Researcher: The target is a DUF1349 domain-containing protein.

Target sequence: MIKATDFYWINEPQNWSREGGALSVTTDEKTDFWNKTWYGFERFSGHFFGIDVTGDFTFQVKVRAGFSALYDQAGVMFLADQNHWLKAGVELNDGAPAIGSVLTINHSDWATGIFPDGVEAFSMRLTRKGENLRLQYSTDGKNWPLLRLAHFPTFKKYAVGVMCCTPERGGLSVQFEDLWLTAAIDKDLHDLS

Starting minibinder: SSELINAIVELAEEKGFSYPIFLDDDGKLAVEVEAESEEEIEEAFGDLEGYDELKALIRFKKR

Predicted complex (target, then binder):
């Protein structure tokens, strides 16, 4: 059973608005979430808009963004603190959008995958069930491929929500629609609906 | 408030209703409850303390 609070910002962007149930964000300059791996730096300056939760849940959102510079990214985020979090979504790498995730348990673990060209909007679905996180995405709202299955240590509470970052610039426009928090989906792991 | 939202969710789960939490057009939390009618919602939730306030946080969806 979920127990939720109100939505709030971590690193509130200078420019954002809400209209018709949609959240619109313009990213600030040089924003990121990363812990050490490869680059050696720690960054926790990305924009997060989320809600505290203490139980099992599914969080879902639809995302639109004009990815144009290296590492432009938008998607979902789940966190307990600055050293324990998971971000996932689409990120522009090497001139093309990629679907990926970063699991941070003190150090960041980055995985990437191929994402179709020409997709204007995509959806992310994150499910917590015990110490398991199940990440899925969709480009059609009907089929939800598994992106990542990960262990995440137990904490007293977590936050879940949306994130966006522009590590190499500012001014990415992102729209988040249909933010939806519900009881954890009770579908088999390979039921991709 | 989040306390009212959580009370709705708790009772919905106990009684077997769906209960997605969403952001409404004003940016406030609300709960969607799927039921046969608004009367079913009133029958299930109407005895809760503060129901008049809670009712404003429930969006009815016909099953």
């Amino acid at each position: 059973m979920i127990k939720a609070t109100d939505f709030y910002w971590i690193n509130e962007p200078q420019n954002w608005s809400r209209e018709g149930g949609a959240l619109s964000v313009t990213t600030d300059e040089k924003t990121d979430f990363w812990n050490k791996t490869w680059y050696g730096f720690e960054r926790f300056s990305g924009h997060f808009f989320g809600i505290d939760v203490t139980g099992d849940f599914t969080f879902q959102v639809k995302v639109r963004a004009g990815f144009s510079a290296l590492y432009d990214q938008a998607g979902v985020m789940f966190l307990a603190d600055q050293n324990h979090w998971l971000k996932a979504g689409v990120e522009l790498n090497d001139g093309a959008p990629a679907i990926g995730s970063v699991l941070t348990i003190n150090h960041s673990d980055w995985a990437t995958g191929i994402f179709p060209d020409g997709v204007e909007a995509f959806s992310m679905r994150l499910t917590r069930k015990g110490e398991n996180l199940r990440l899925q995405y969709s480009t059609d709202g009907k089929n939800w491929p598994l992106l990542r299955l990960a262990h995440f240590p137990t904490f007293k509470k977590y936050a879940v929500g949306v994130m966006c970052c522009t590590p190499e610039r500012g001014g990415l426009s992102v729209q988040f629609e249909d933010l939806w928090l519900t009881a954890a989906i009770d579908k088999d792991l390979h039921d991709l609906s | 408030s989040s306390e009212l939202i959580n009370a709705i969710v708790e009772l919905a789960e106990e009684k077997g209703f769906s209960y997605p939490i969403f952001l409404d057009d004003d940016g406030k939390l609300a709960v969607e409850v799927e039921a046969e009618s608004e009367e079913e919602i009133e029958e299930a939730f109407g005895d809760l303390e503060g129901y008049d306030e809670l009712k404003a946080l429930i969006r009815f969806k016909k099953r």

Modeller: All structures and binding changes here come from computational prediction, not from the lab.

Researcher: In the binder's first strand, Asp24 grazes the target's Gly21. Does D24S compromise recognition of the target?

Modeller: No, predicted recognition is essentially unaffected. Serine brushes Gly21 too, so the acidic group seems to add little here. The starting design remains the template, the best design so far and the basis for the next trial.

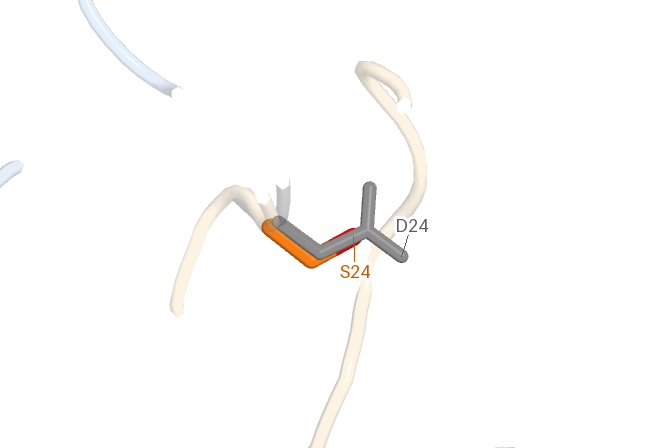
D24S, with no target residue near enough to draw; close-ups show the old side chain in gray, the new in orange and target residues in blue. The close-ups each come from a single predicted structure, whose polar contacts are dashed; a bond that most other predictions lack is treated as absent in the text.

Researcher: The binder's Glu13, in the first helix, rests against the target's Met1. If E13R+D24M were made, also replacing Asp24 beside Gly21, would binding suffer?

Modeller: Yes, predicted binding would suffer, so the template stays. No reliable bound arrangement emerges. Reversing the charge near the target's amino terminus could be unfavorable, but either replacement might be responsible.

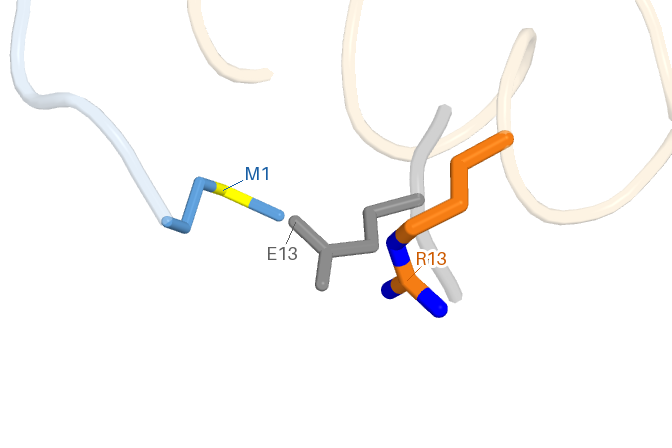
E13R with the target's Met1.

Researcher: Leu29, in the binder's second strand, packs against the target's Phe7 and Ile51. Could you tell me whether L29Q improves affinity?

Modeller: Yes, predicted affinity improves, and this becomes the template. Glutamine gives up Ile51, keeps Phe7 and hydrogen-bonds to the backbone of the target's Thr5. It probably suits this spot because its methylenes can cover the aromatic ring while its amide reaches a polar partner.

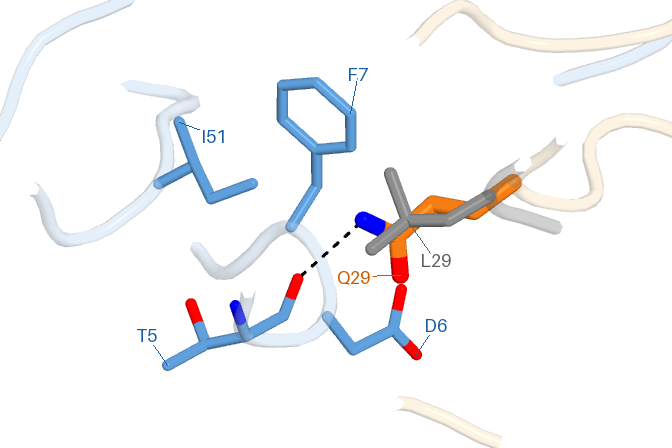
L29Q with the target's Thr5, Asp6, Phe7 and Ile51.

Researcher: Back to the binder's Glu13, lying against the target's Met1. Categorise E13F: affinity-enhancing, affinity-reducing or affinity-neutral.

Modeller: Strongly affinity-reducing in the prediction, so it is dropped. The binder has no dependable placement. Although phenylalanine might seem a natural partner for methionine, this position may need glutamate's charge or flexibility.

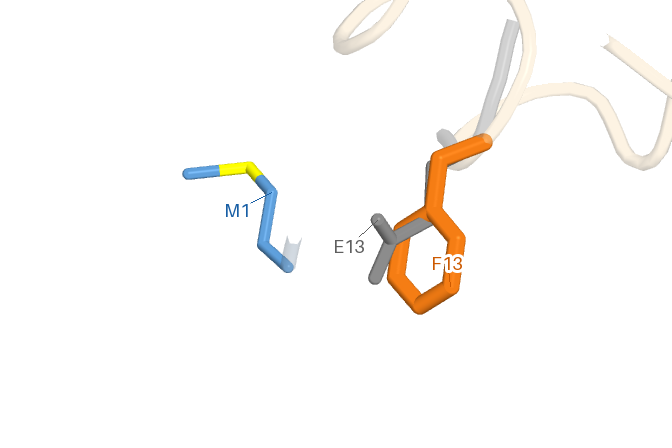
E13F laid onto the earlier design's pose, with the target's Met1.

Researcher: Tyr19, in the binder's first strand, contacts the target's Ala183. Does Y19E compromise binding relative to the template?

Modeller: Yes, predicted binding is badly compromised, and we keep tyrosine. The docking becomes uncertain. A charged carboxylate is presumably a poor substitute for a broad ring against a nonpolar surface.

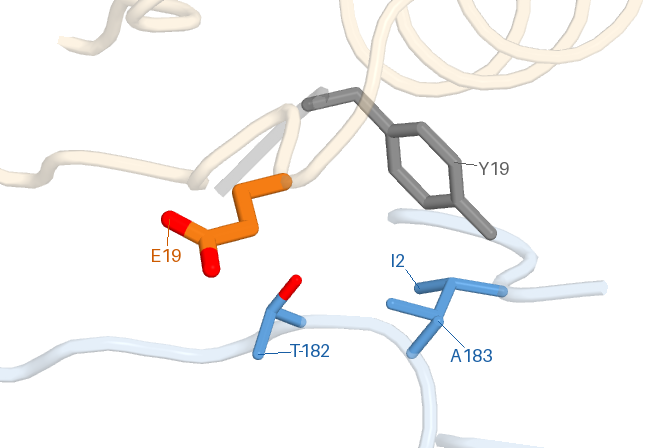
Y19E laid onto the earlier design's pose, with the target's Ile2, Thr182 and Ala183.

Researcher: Arg59, in the binder's third strand, only skims the target's Trp180. If the R59E variant were made, would it lose grip?

Modeller: Yes, its predicted grip would loosen greatly, with no trustworthy pose, so the template stands. Such a faint contact doesn't explain the loss. The charge reversal might disturb the binder's own sheet.

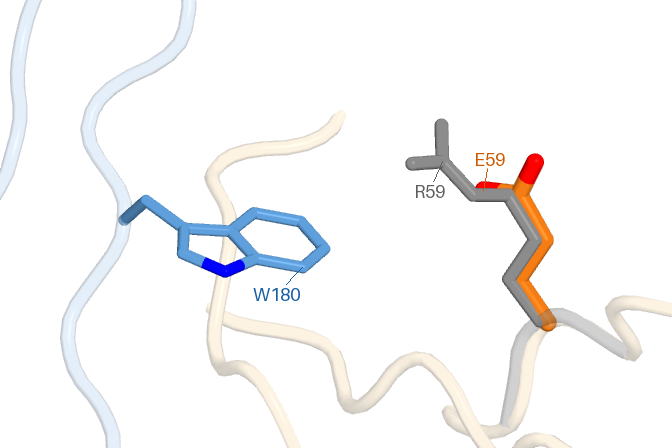
R59E laid onto the earlier design's pose, with the target's Trp180.

Researcher: The binder's Glu32, in the second strand, leans on that same Trp180. Does E32D compromise recognition?

Modeller: Yes, predicted recognition is severely compromised, and the replacement is discarded. The complex has no convincing arrangement. Aspartate keeps the charge but is a methylene shorter and less comfortable in strands, so reach or sheet stability may matter.

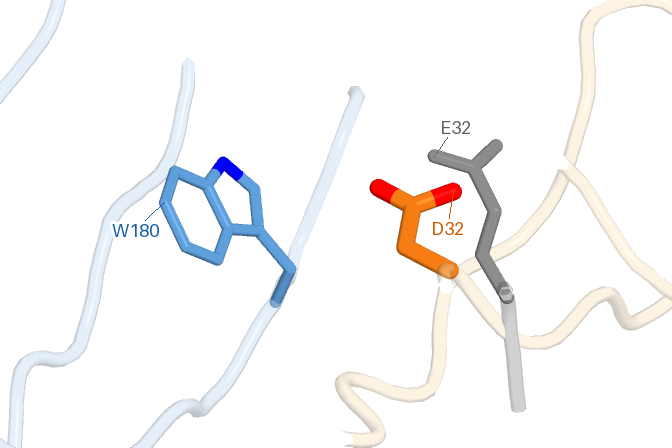
E32D with the target's Trp180.

Researcher: The binder's Ser2, in the first helix, touches the target's Thr5, while Phe22, in the first strand, packs against Trp180. Would binding suffer with S2W+F22S?

Modeller: Yes, predicted binding would suffer greatly, so neither is kept. The binder's position is unresolved. Tryptophan could crowd Thr5, and serine removes an aromatic partner for Trp180, but this trial cannot separate those effects.

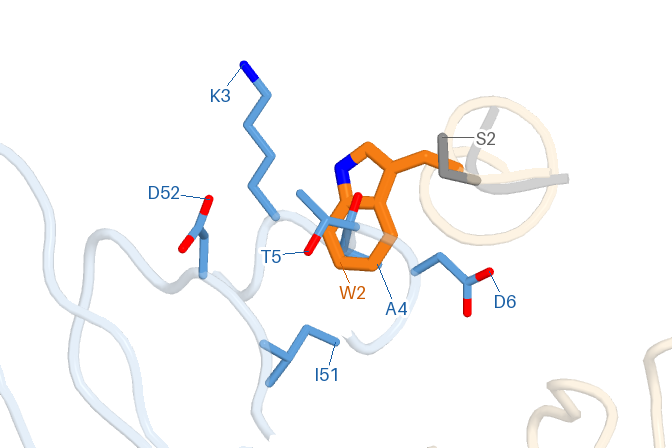
S2W laid onto the earlier design's pose, with the target's Lys3, Ala4, Thr5, Asp6, Ile51 and Asp52.

Researcher: Take the binder's Tyr19 again, against the target's Ala183. I'd like to know whether Y19W improves affinity.

Modeller: Yes, predicted affinity improves, giving a new template. Tryptophan covers the target's Ile2 and Thr182 as well as Ala183, although the binder's Glu10 loses touch with Met1. The larger ring likely buries more nonpolar surface, which also fits glutamate's poor showing here.

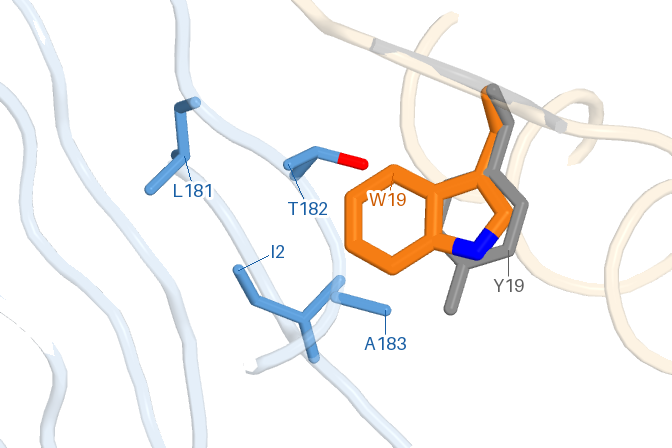
Y19W with the target's Ile2, Leu181, Thr182 and Ala183.

Researcher: Lys28, in the binder's second strand, makes glancing contact with the target's Arg18. How would you categorise K28E?

Modeller: Affinity-reducing, by a large predicted margin, so lysine stays. One might expect a salt bridge to Arg18, but glutamate makes no lasting target contact. The contacts leave the size of the drop unexplained, though extra negative charge near the binder's Asp24, Asp25 and Asp26 could strain that turn.

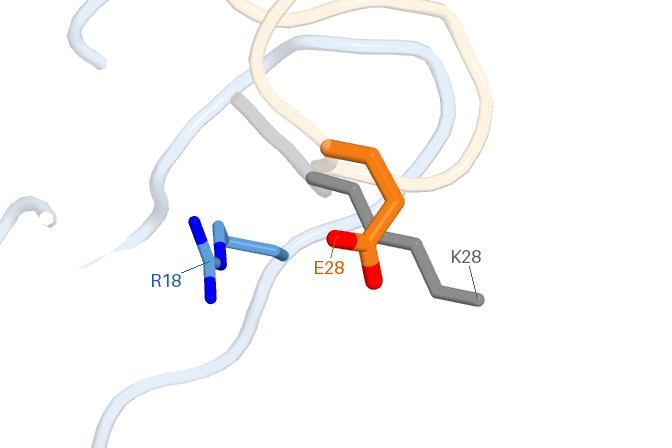
K28E with the target's Arg18.

Researcher: Leu11, in the binder's first helix, has no consistent contact with the target. Does L11R compromise binding relative to the template?

Modeller: Yes, it compromises predicted binding and isn't carried forward. Arginine also stays clear of the target, and the binder's Glu10 regains Met1. The cause may be internal, perhaps the loss of a leucine that helps seat the helix.

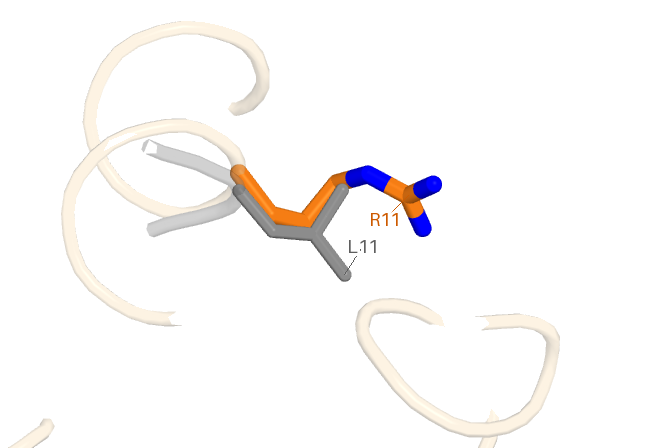
L11R, with no target residue near enough to draw.

Researcher: The binder's Asp25, in a loop, forms a backbone-to-backbone hydrogen bond with the target's Gly20. Would the D25E variant lose grip?

Modeller: Yes, its predicted grip would loosen sharply, so the template is unchanged. The binder shifts, the bond disappears, and glutamate merely brushes the target's Gly20 and Gly21. Aspartate often stabilizes tight turns, so it may hold the backbone in position for that bond.

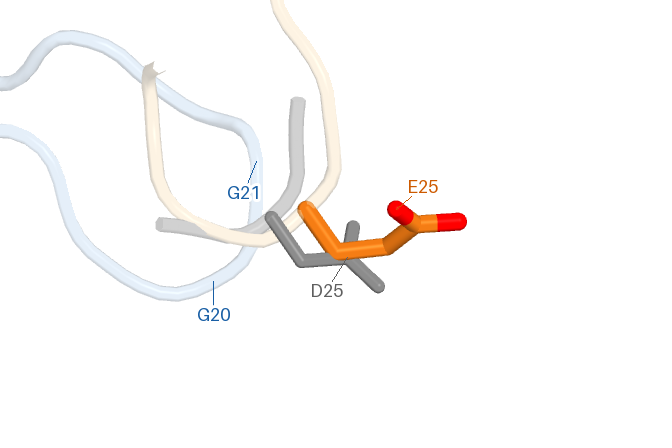
D25E with the target's Gly20 and Gly21.

Researcher: The binder's terminal Ser1 has no stable target contact, and Glu32 rests on the target's Trp180. Does S1D+E32Q compromise recognition?

Modeller: Yes, predicted recognition is heavily compromised, and both are set aside. Gln32 still meets Trp180, Asp1 grazes the target's Asp6, and the binder's Glu10 recovers Met1. Repulsion between the aspartates or the lost charge at position 32 could be responsible, but neither is isolated.

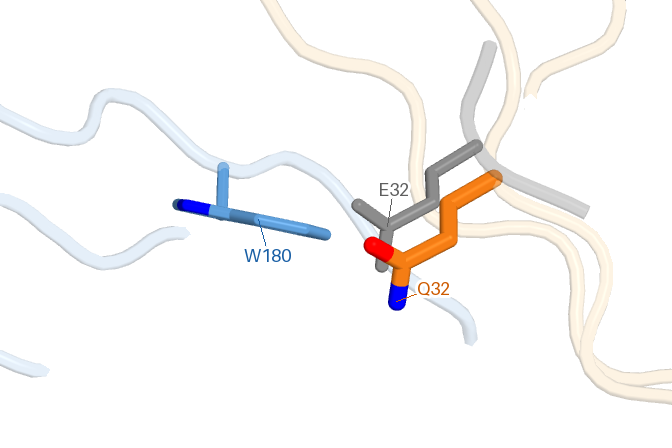
E32Q with the target's Trp180.

Researcher: Pro20, in the binder's first strand, lies against the target's Trp180 and Thr182. Phe45, in its second helix, makes no regular target contact. With P20A+F45V, would binding suffer?

Modeller: No, predicted binding would improve greatly, and the pair enters the template. Ala20 retains only Trp180 and Val45 stays off the interface, so these contacts don't account for the gain. Removing proline might let the strand pair better, or valine might repack the binder. Neither can take the credit alone.

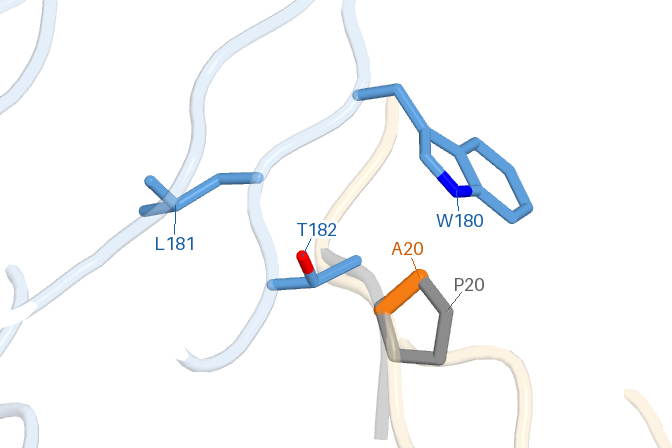
P20A with the target's Trp180, Leu181 and Thr182.

Researcher: The binder's Trp19 now spans the target's Ile2, Thr182 and Ala183. Can you tell me whether W19Y improves affinity in this setting?

Modeller: No, predicted affinity drops steeply, so tryptophan stays. Tyrosine keeps Ile2 and Ala183 but misses Thr182. Elsewhere, the binder's Asp24 and Asp25 lose their backbone bonds to Gly21 and Gly20, and its Asn6 stops packing on Ala4. New packing of the binder's Leu23 on Phe49 and Asp25 on Gly20 evidently doesn't compensate. The larger ring may help align the whole strand.

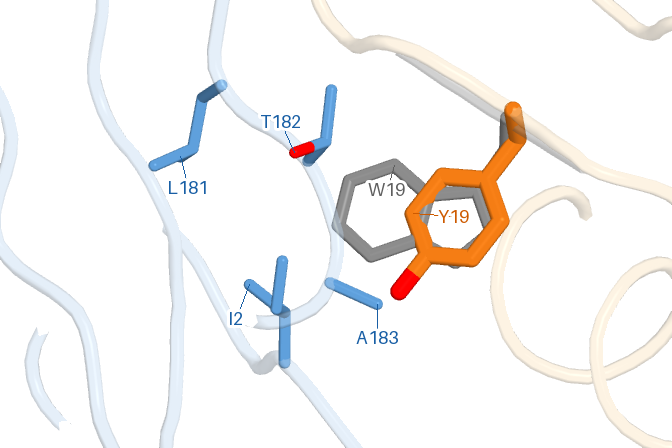
W19Y with the target's Ile2, Leu181, Thr182 and Ala183.

Researcher: The binder's Gln29 hydrogen-bonds to the target's Thr5 backbone and packs against Phe7. Which category does Q29N fall into?

Modeller: It is predicted to be affinity-reducing, so glutamine stays. Asparagine keeps both contacts and adds a hydrogen bond to the target's Asp6. However, the binder's Asp24 and Asp25 again lose their backbone bonds, while Leu23 picks up the target's Phe49 and Asp25 packs on Gly20. The shorter side chain may reach its partners at the expense of the neighboring turn.

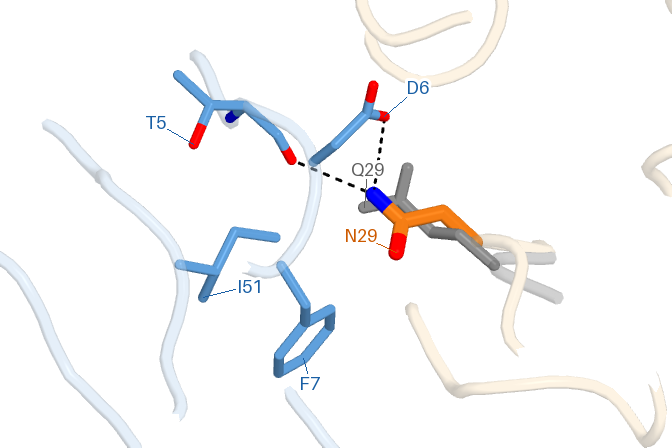
Q29N with the target's Thr5, Asp6, Phe7 and Ile51.

Researcher: Which design is best overall?

Modeller: The one carrying Y19W+P20A+L29Q+F45V. It has a confidently modelled interface and far better predicted binding than the start.

Final sequence: SSELINAIVELAEEKGFSWAIFLDDDGKQAVEVEAESEEEIEEAVGDLEGYDELKALIRFKKR

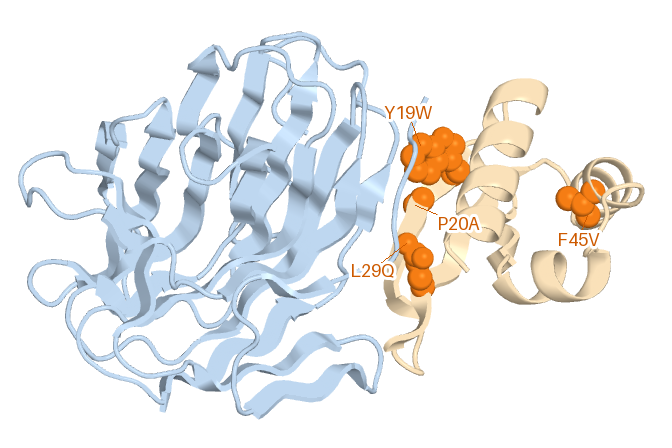
The final complex, with the target in pale blue, the binder in pale orange and side chains that differ from the start as orange spheres.

Researcher: What does this target want from a binder?

Modeller: The predictions favor a strand and turn anchored through the backbone, with the binder's Ile21, Asp24, Asp25 and Gly27 hydrogen-bonding to the target's Leu181, Gly21, Gly20 and Arg18, respectively. Binder position 19 prefers a large aromatic ring over Ile2, Thr182 and Ala183. Position 29 prefers glutamine's length and amide, bonding to Thr5 and sharing Phe7 with the binder's Leu23.

The target's Trp180 is covered by the binder's Ala20, Phe22 and Glu32, with alanine's benefit seen only alongside Val45. From the binder's first helix, Ser2, Asn6 and Glu10 meet the target's first few residues.

The predictions disfavor a smaller or acidic residue at binder position 19, phenylalanine at 13, lengthening Asp25, and shortening Gln29 or Glu32. They also argue against reversing the charge of Lys28 or Arg59, or putting arginine at 11, even though those positions have little or no contact with the target.